Researcher: The target is conserved virulence factor B first S1 domain-containing protein, from Bacteroidota.

Target sequence: MEIGKTNRLKAARTTEFGFFLVDEEGNEVLLPNAYVSEELKLDDEIDVFIYRDSENRIVATTLKPYVELEEFAYLKVNQVNKFGAFLDWGLLKDLMVPFSEQNERMEEGNSYVIFMFMDESS

Starting antibody Fv, numbered sequentially along each chain: VH: QVQLQQSGAEVKKPGESLKISCKGSGYSFTEFFIGWVRQMPGKGLEWMGIIVLARSKTRYSPSFQGQVTISADKSISTAYMQWSSLKASDTAMYYCARVGVISSSRFVIILDGGFDIWGQGTMVTVSS VL: DIQMTQSPSTLSASVGDRVTITCRASQSKDIEVAWYQQKPGKAPKLLIYQTSKLASGVPSRFSGSESGTEFTLTISSLQPDDFATYYCQQYSVIPWTFGQGTKLEIK

Co-folded model of the target and the binder:
């Protein structure tokens, strides 16, 4: 499975937290209950976006982000707080940009062009 | 002092190859993007493409896809544009320009937009 | 792809005039626009980015605005140094695109 991209995975088992999806190599990822539809059944194949959440866990979502790995997108800042700016990228949780990474302060309600990539260290 | 220095003017014949350069100085080269802009004599500006220097990733205008190659040598802070076989219609001024960056993180580069620093231009003349 | 249609192609005005140049996007999308000034024989210079933000060192008589698909560069009181060609550019959607340009001539 490829982090930062849409993957087609199979629903392998259920838990109290959601479905575990599996790739052809047997690697598993959690699809949390918030994304599980009534129609999803064991052995179904479904398209999911794989990403790292704020706790650095690998998770799946059925939502489609506005940007995937190595793509440009135009994203809106939903809020700014004491830690940084939060961009709406189409998932339930915003993409956070810490103040320490900003050369110029990003403003709530403004939109910015972004390029998405993955540092090999993450 | 932030600047982009382009290679000198070129006079070529149709069918010849050419590689022109754009050297950045006075800033952290790989934290930014370099775009290329064509201006045909007496005409407006045309976006040709962009290189994301941190990842050496290129995106081309559909009009220029397959017509030119954009590349970079990060060790000498230099971007390039290359033609394998020039045509008379390639006669133009070619600019490189830097894209402004607000933020560069491990997951995302945020642009503040526009071309904030321009090279002086490289005039390419192709005549038969 | 988003085309930027710029008007007028040529504009004549006197020193002190208020001048507006318009750029219309071909699609109703939320986009950002930059404006550039280019004098003969020189590289373009950034005037406005993010639709309305003034670039460093640019006089405050320049401003940018938007309404729907229409983007406007305004020079509030034209100066002799403002004789140039002006370009808009959208940079929110790949491929990035320029308007055709407006040549501003001083009467």
């Amino acid at each position: 499975m490829e982090i930062g991209k849409t993957n087609r995975l199979k629903a392998a088992r259920t838990t109290e937290f959601g479905f575990f999806l599996v790739d052809e190599e047997g690697n598993e990822v959690l699809l949390p209950n918030a994304y599980v539809s009534e129609e999803l059944k064991l052995d179904d194949e479904i398209d999911v976006f794989i990403y790292r959440d704020s706790e650095n866990r690998i998770v799946a979502t059925t939502l489609k982000p506005y940007v995937e790995l190595e793509e440009f997108a135009y994203l809106k800042v939903n809020q700014v707080n004491k830690f940084g700016a939060f961009l709406d990228w189409g998932l339930l949780k915003d993409l956070m940009v810490p103040f320490s990474e900003q050369n110029e302060r990003m403003e709530e309600g403004n939109s910015y062009v972004i390029f998405m990539f993955m540092d090999e260290s993450s | 002092q932030v600047q982009l220095q382009q290679s000198g003017a070129e006079v070529k014949k149709p069918g010849e190859s050419l590689k022109i350069s754009c050297k950045g100085s006075g800033y952290s080269f790989t934290e930014f993007f370099i775009g290329w802009v064509r201006q045909m004599p007496g005409k407006g500006l045309e976006w040709m493409g962009i290189i994301v220097l941190a990842r050496s990733k290129t995106r081309y205008s559909p009009s220029f896809q397959g017509q030119v190659t954009i590349s970079a040598d990060k060790s000498i802070s230099t971007a390039y544009m290359q033609w394998s076989s020039l045509k008379a219609s390639d006669t133009a001024m070619y600019y490189c320009a830097r894209v402004g960056v607000i933020s560069s993180s491990r997951f995302v580069i945020i642009l503040d937009g526009g071309f904030d620093i321009w090279g002086q231009g490289t005039m390419v003349t192709v005549s038969s | 792809d988003i085309q930027m249609t710029q008007s007028p192609s040529t504009l004549s005005a006197s020193v002190g005039d208020r001048v507006t140049i318009t750029c219309r996007a071909s699609q109703s999308k939320d986009i950002e626009v930059a404006w550039y000034q280019q004098k003969p024989g020189k590289a373009p210079k950034l005037l406005i980015y993010q639709t309305s933000k003034l670039a460093s060192g640019v006089p405050s008589r320049f401003s940018g605005s938007e309404s729907g698909t229409e983007f406007t560069l305004t020079i509030s009181s034209l100066q002799p140094d403002d004789f140039a060609t002006y370009y808009c550019q959208q940079y929110s959607v790949i491929p990035w695109t320029f308007g055709q340009g407006t040549k501003l001539e001083i009467k």

Every structure and binding outcome discussed here is a computed prediction, and none comes from an experiment.

What happens with VH R106K and VH L111W?

Modeller: The pair gives a large predicted loss. In CDR-H3, VH Arg106 and Leu111 form backbone hydrogen bonds with target Asp119 and Val113, respectively, and rest against those same residues. The mutant cannot be placed reliably on the target. Tryptophan's bulk may disturb the backbone pairing, but either swap could be responsible. The starting design remains the parent.

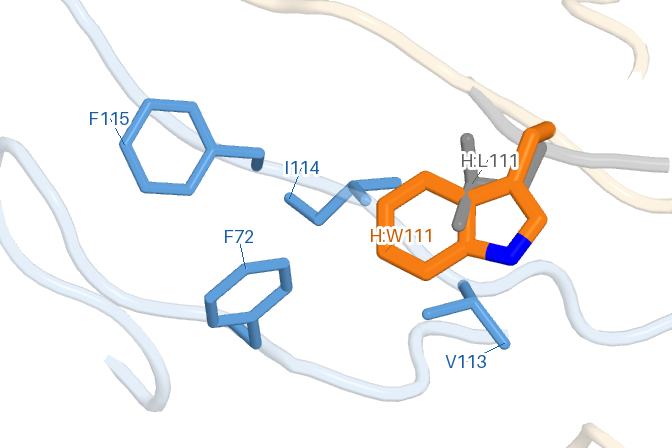
VH L111W, with the old side chain in gray, the new one in orange, and target Phe72, Val113, Ile114 and Phe115 in blue. Dashes in these pictures mark polar contacts in a single prediction; the discussion ignores those that don't recur across predictions.

Researcher: How about VH R59K with VH L111S?

Modeller: That is a predicted loss, so the parent stays. VH Arg59, in CDR-H2, lies against target Phe72, and VH Leu111 against target Val113. Lysine lacks arginine's flat guanidinium group, and serine offers little nonpolar surface, so both contacts might suffer. With the mutant's binding position uncertain, that is only an inference.

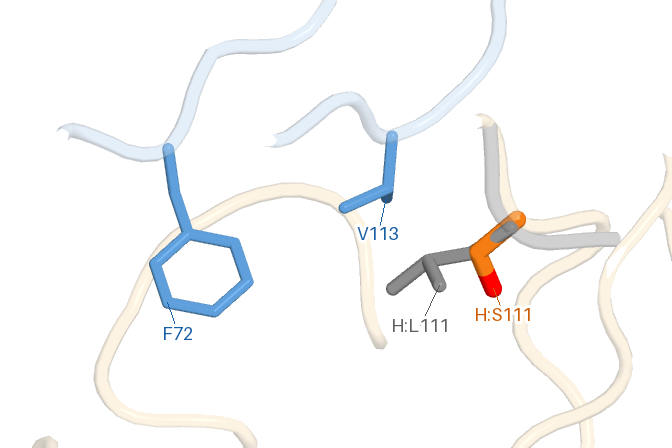
VH L111S beside target Phe72 and Val113.

Researcher: What do VH K57V and VH I110V do?

Modeller: They bring a predicted gain, and this mutant becomes the parent. In CDR-H2, VH Val57 keeps the lysine's contact with target Phe115 and adds Glu70. In CDR-H3, VH Val110 gives up target Val97 but still meets Met106, Tyr112 and Ile114. VH Arg59 also acquires a hydrogen bond to the backbone of target Glu70. Compact nonpolar side chains seem to fit here, though neither swap can be credited alone.

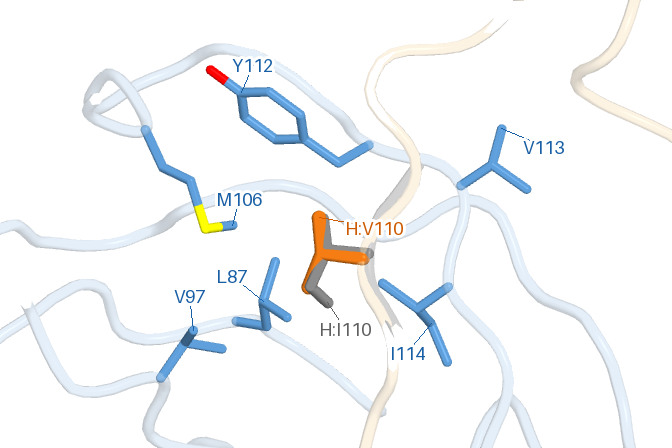
VH I110V among target Val97, Met106, Tyr112 and Ile114.

Researcher: And VH F33R together with VH L111F?

Modeller: The predicted loss is large, and both are dropped. The parent's VH Phe33, in CDR-H1, sits against target Phe72 and Phe115. Putting a charge into this aromatic cluster is plausibly costly, but no dependable arrangement emerges for the mutant, and the larger ring at VH 111 may also contribute.

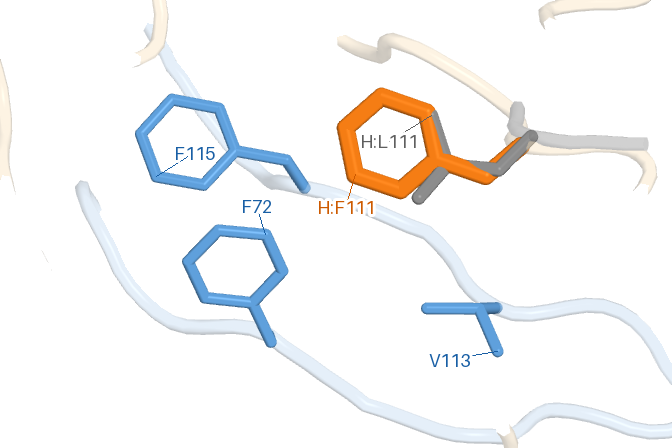
VH L111F with target Phe72, Val113 and Phe115.

Researcher: What comes of VH F107G and VL Y49W?

Modeller: A predicted loss, leaving the parent in place. VH Gly107 preserves the backbone hydrogen bond to target Phe117, and VL Trp49, in the framework, leans on target Glu104, which the tyrosine only grazes. However, VH Ile102 loses one hydrogen bond to target Asn103. Glycine may make CDR-H3 more flexible and harder to hold in its bound shape.

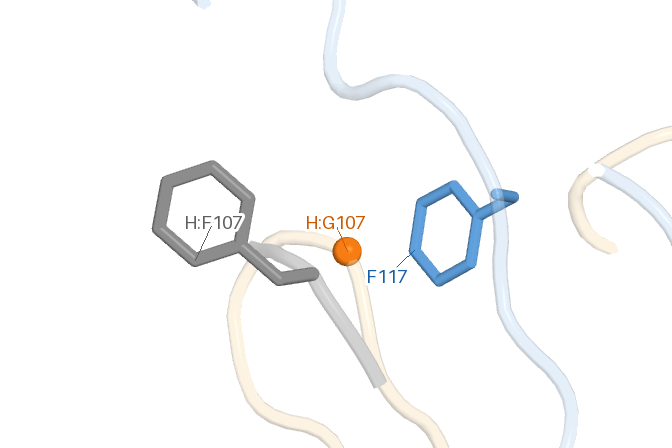
VH F107G next to target Phe117.

Researcher: How does the mutant with VH R59Y and VH I102Y fare?

Modeller: It shows a predicted loss and is set aside. VH Tyr59 retains arginine's contacts with target Glu70 and Phe72 and adds Phe115. VH Tyr102, in CDR-H3, reaches target Arg105 and Met106 but lacks isoleucine's backbone-to-backbone bond with Asn103. VH Val57 also leaves target Phe115, and the salt bridge from VL Lys53 to target Glu104 disappears. The rings may displace more useful contacts than they create.

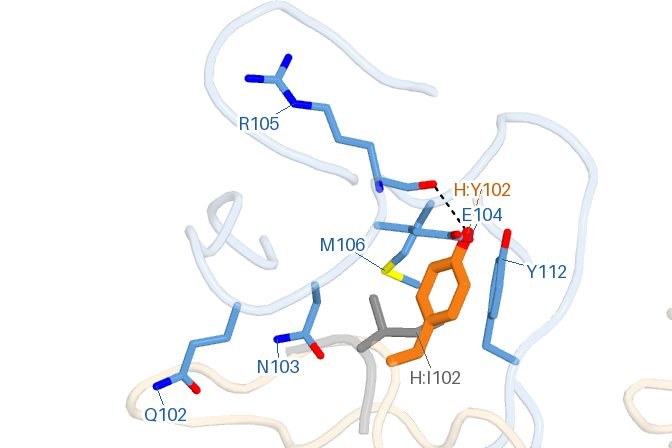
VH I102Y near target Asn103, Glu104, Arg105, Met106 and Tyr112.

Researcher: What about VH S104W plus VL S92T?

Modeller: This pair yields a predicted gain and is carried forward. VH Ser104 only brushes target Glu101, whereas tryptophan at this CDR-H3 position lies against target Phe117. In CDR-L3, VL Thr92 keeps target Tyr74 and adds Val113, presumably through its extra methyl group. VH Arg106 also gains a hydrogen bond to target Asn56. A few contacts lapse elsewhere, but covering more nonpolar surface may outweigh them.

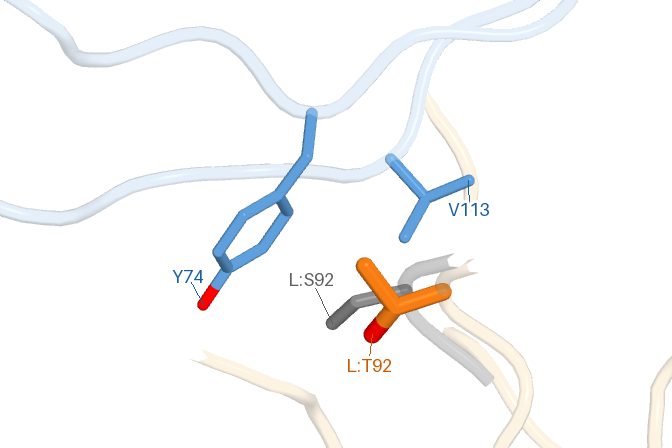
VL S92T beside target Tyr74 and Val113.

Researcher: Where do VH F33L and VH V52Y lead?

Modeller: To a predicted loss, so neither is kept. Both original residues touch target Phe72 and Phe115. VH Leu33 still does, but VH Tyr52, in CDR-H2, trades Phe72 for Phe117. Meanwhile VH Arg55 and Trp104 lose target Phe117, and VH Arg106 loses its backbone bond to target Asp119. The tyrosine may crowd out its neighbours, although leucine could share the blame.

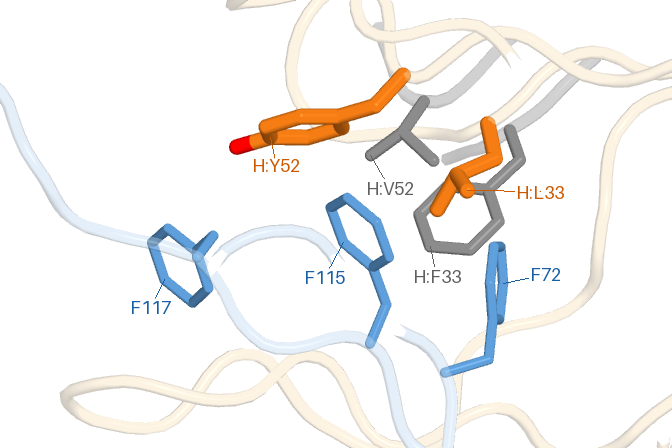
VH F33L and VH V52Y with target Phe72, Phe115 and Phe117.

Researcher: What is the effect of VH S103A with VL Y91A?

Modeller: A predicted gain makes this the new parent. VH Ala103 stays against target Gln102 but gives up serine's hydrogen bond to the Glu101 backbone, which now pairs with the backbone of VH Trp104. VL Ala91, in CDR-L3, scarcely reaches target Val113, where the tyrosine rests. VH Asp112 also no longer sits close to the like-charged target Glu104. The benefit may therefore be indirect, through loop geometry and reduced repulsion, and I cannot assign it to one swap.

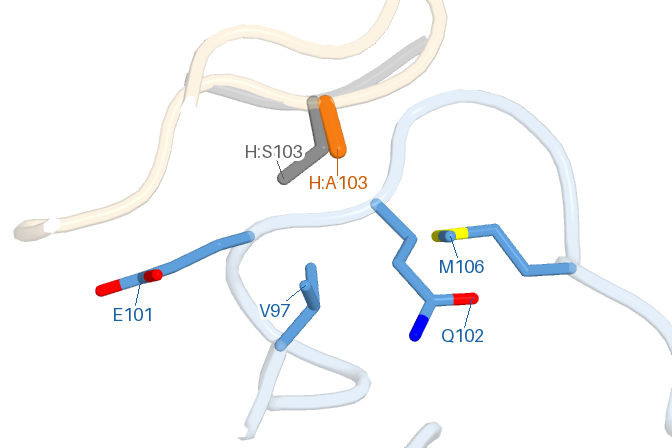
VH S103A near target Val97, Glu101, Gln102 and Met106.

Researcher: And if the swaps are VH W104K and VH V110Y?

Modeller: The result is a predicted loss, and the parent stands. VH Lys104 keeps tryptophan's contacts with target Glu101 and Phe117. VH Tyr110 reaches target Leu87 and Val97 but leaves Tyr112. Along the loop, VH Arg106 loses its backbone bond to target Asp119, and VH Phe107 and Val108 lose target Leu95 and Met116, respectively. A bulky ring at VH 110 may be prying that stretch away.

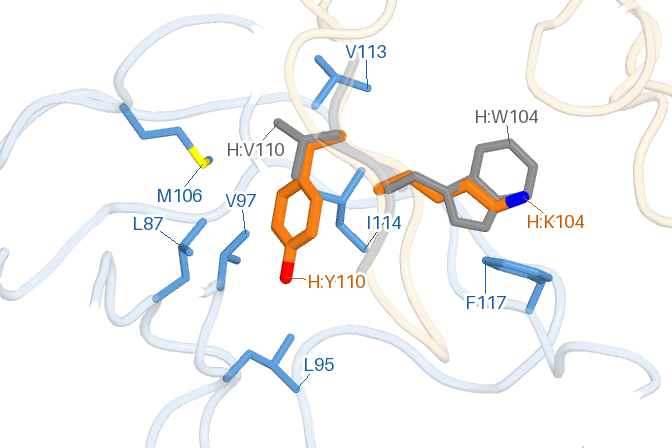
VH V110Y and VH W104K with target Leu87, Val97, Met106, Ile114 and Phe117.

Researcher: How do VH V57M and VL Y49K compare with the parent?

Modeller: Predicted binding is essentially unchanged, and they are not adopted. VH Met57 touches target Glu70 and Phe115, just as valine does. VL Lys49 replaces tyrosine's hydrogen bond and packing at target Glu104 with a salt bridge. Any benefit may be offset as VH Asp112 again approaches that glutamate and VH Val52 parts from target Phe72.

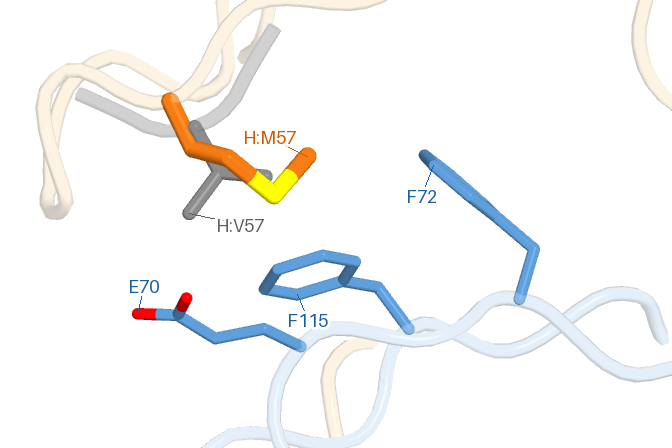
VH V57M beside target Glu70, Phe72 and Phe115.

Researcher: What follows from VH S105T and VL I94F?

Modeller: Neither a gain nor a loss is predicted, so the parent is retained. VH Thr105 settles against target Val97 and Glu101, which serine only skims, and VL Phe94 meets target Phe72 as isoleucine does. Elsewhere, VH Arg59 loses its hydrogen bond to target Glu70 and VH Val108 leaves target Ile114, so the changes may simply cancel.

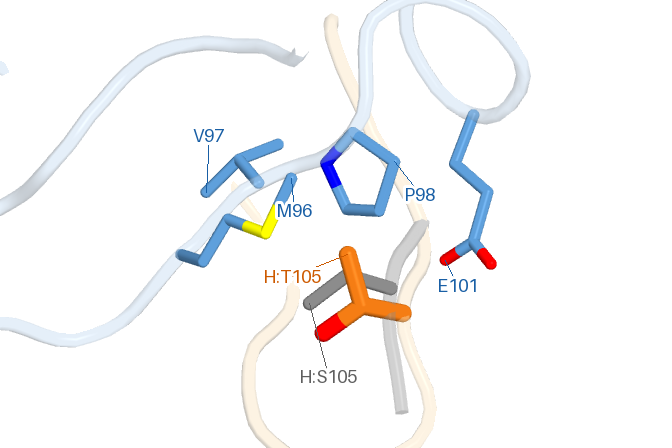
VH S105T near target Met96, Val97, Pro98 and Glu101.

Researcher: What does VH L111F do when paired with VL E32S?

Modeller: That mutant has a predicted loss and is discarded. VH Phe111 keeps leucine's contacts with target Phe72 and Val113, including the backbone bond, and adds Phe115. In CDR-L1, VL Ser32 loses glutamate's hydrogen bond and nearly all its contact with target Tyr74. VH Val101 also loses its bond to target Asn103. The missing polar contacts could explain this, but both mutants carrying VH Phe111 lose ground, so the ring remains suspect.

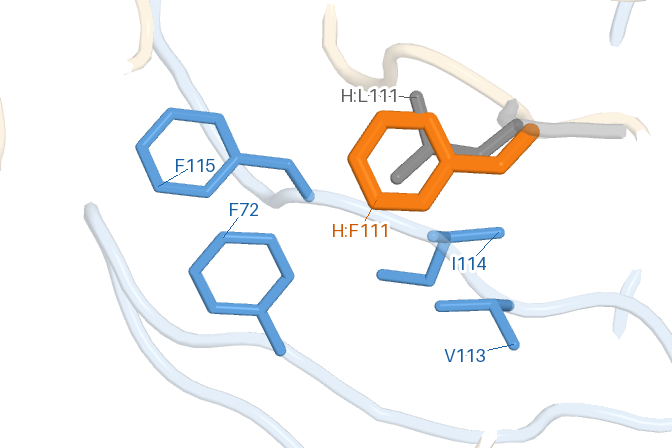
VH L111F among target Phe72, Val113, Ile114 and Phe115.

Researcher: How about VH I102R and VH W104Y?

Modeller: The prediction is about level with the parent, which stays. VH Arg102 keeps isoleucine's contacts and adds hydrogen bonds to the backbones of target Glu104 and Arg105. VH Tyr104 stands in for tryptophan at target Glu101 and Phe117. Perhaps balancing the new bonds, VH Val52 and Leu111 lose target Phe72, and VH Asp112 is close to target Glu104 again.

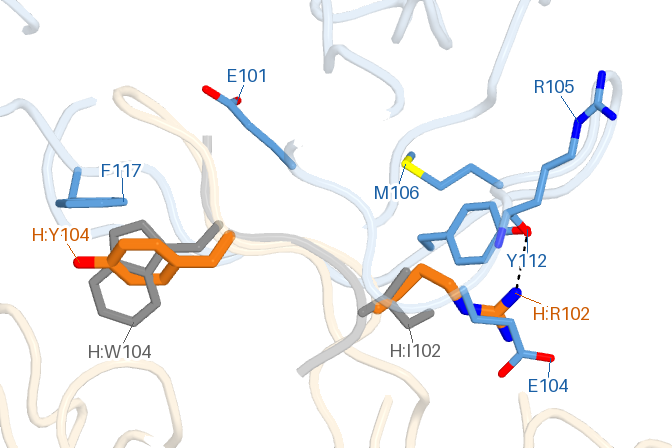
VH I102R and VH W104Y with target Glu101, Glu104, Arg105, Tyr112 and Phe117.

Researcher: And VH F107V with VL K53W?

Modeller: There is little predicted change, and neither swap is taken up. VH Val107 preserves phenylalanine's contact with target Leu95 and backbone bond to Phe117, adding another to Met118. In CDR-L2, VL Trp53 exchanges lysine's salt bridge with target Glu104 for contact with Tyr112. This suggests that the ring and the salt bridge are replaceable, at least together.

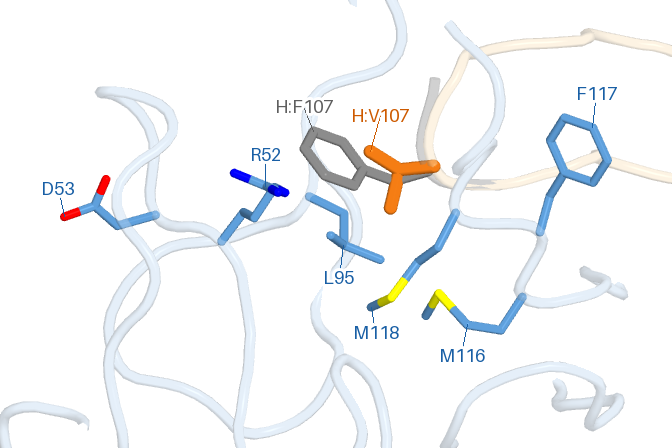
VH F107V near target Leu95, Met116, Phe117 and Met118.

Researcher: What happens with VH F33K and VH I102V?

Modeller: A large predicted loss rules them out. In the parent, VH Phe33 meets target Phe72 and Phe115, while VH Ile102 engages target Asn103, Glu104 and Tyr112. Neither replacement holds a consistent contact, the antibody shifts position, and VH Arg59 and Arg106 lose their hydrogen bonds to the target. As with VH F33R, a charge facing the aromatic patch is a likely cause, though neither mutant isolates it.

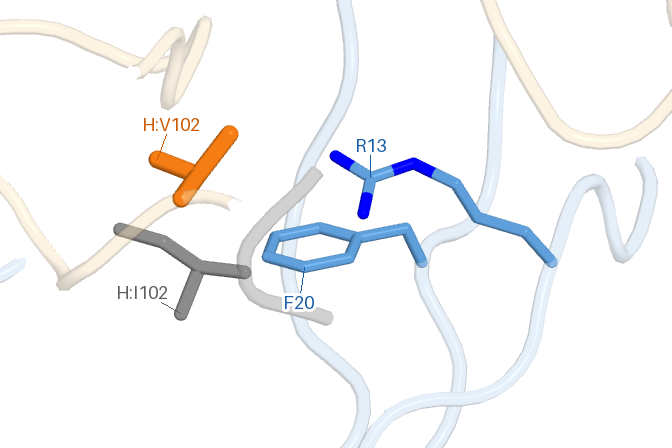
VH I102V, with the parent overlaid on the mutant's position, near target Arg13 and Phe20.

Researcher: Which design is best overall?

Modeller: The current parent, with a large predicted gain over the start and a confidently modelled interface. It carries VH K57V, S103A, S104W and I110V, with VL Y91A and S92T.

Final sequence: VH: QVQLQQSGAEVKKPGESLKISCKGSGYSFTEFFIGWVRQMPGKGLEWMGIIVLARSVTRYSPSFQGQVTISADKSISTAYMQWSSLKASDTAMYYCARVGVIAWSRFVIVLDGGFDIWGQGTMVTVSS VL: DIQMTQSPSTLSASVGDRVTITCRASQSKDIEVAWYQQKPGKAPKLLIYQTSKLASGVPSRFSGSESGTEFTLTISSLQPDDFATYYCQQATVIPWTFGQGTKLEIK

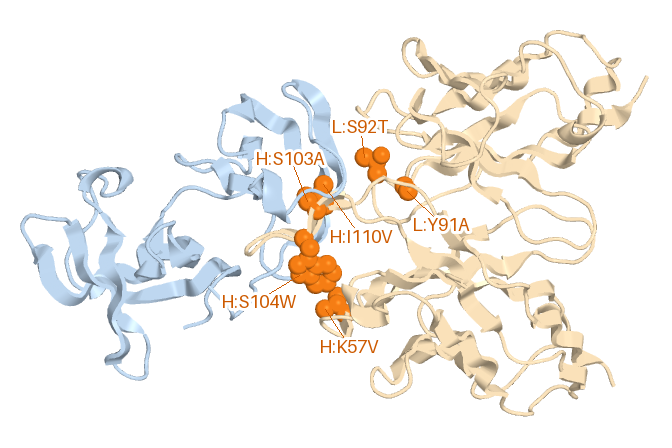
The whole final complex, with the target in pale blue, the antibody in pale orange and side chains that differ from the start as orange spheres.

Researcher: What does this target want from a binder?

Modeller: The predictions favor a CDR-H3 that pairs backbone to backbone with the target. VH Leu111, Ile109, Phe107 and Arg106 run along target Val113, Phe115, Phe117 and Asp119, while VH Ile102 and Trp104 bond to target Asn103 and Glu101. The preferred loop has alanine at VH 103, an aromatic ring at VH 104, compact valine at VH 110 and leucine at VH 111.

Around that loop, they favor nonpolar cover for target Phe72 and Phe115, with phenylalanine at VH 33, valine at VH 52, and valine or methionine at VH 57. Target Tyr74 takes a hydrogen bond from VL Glu32 and packing from VL Thr92. Acidic target Glu70 and Glu104 are met by basic or hydrogen-bonding partners, including VH Arg55, VL Tyr49 and VL Lys53.

Because the swaps come in pairs, the warnings are inferences. The predictions argue against a positive charge at VH 33, bulky rings at VH 52, 110 or 111, serine at VH 111 or VL 32, and glycine at VH 107. Extra contacts seem to help little when they cost the loop its backbone pairing or bring VH Asp112 close to target Glu104.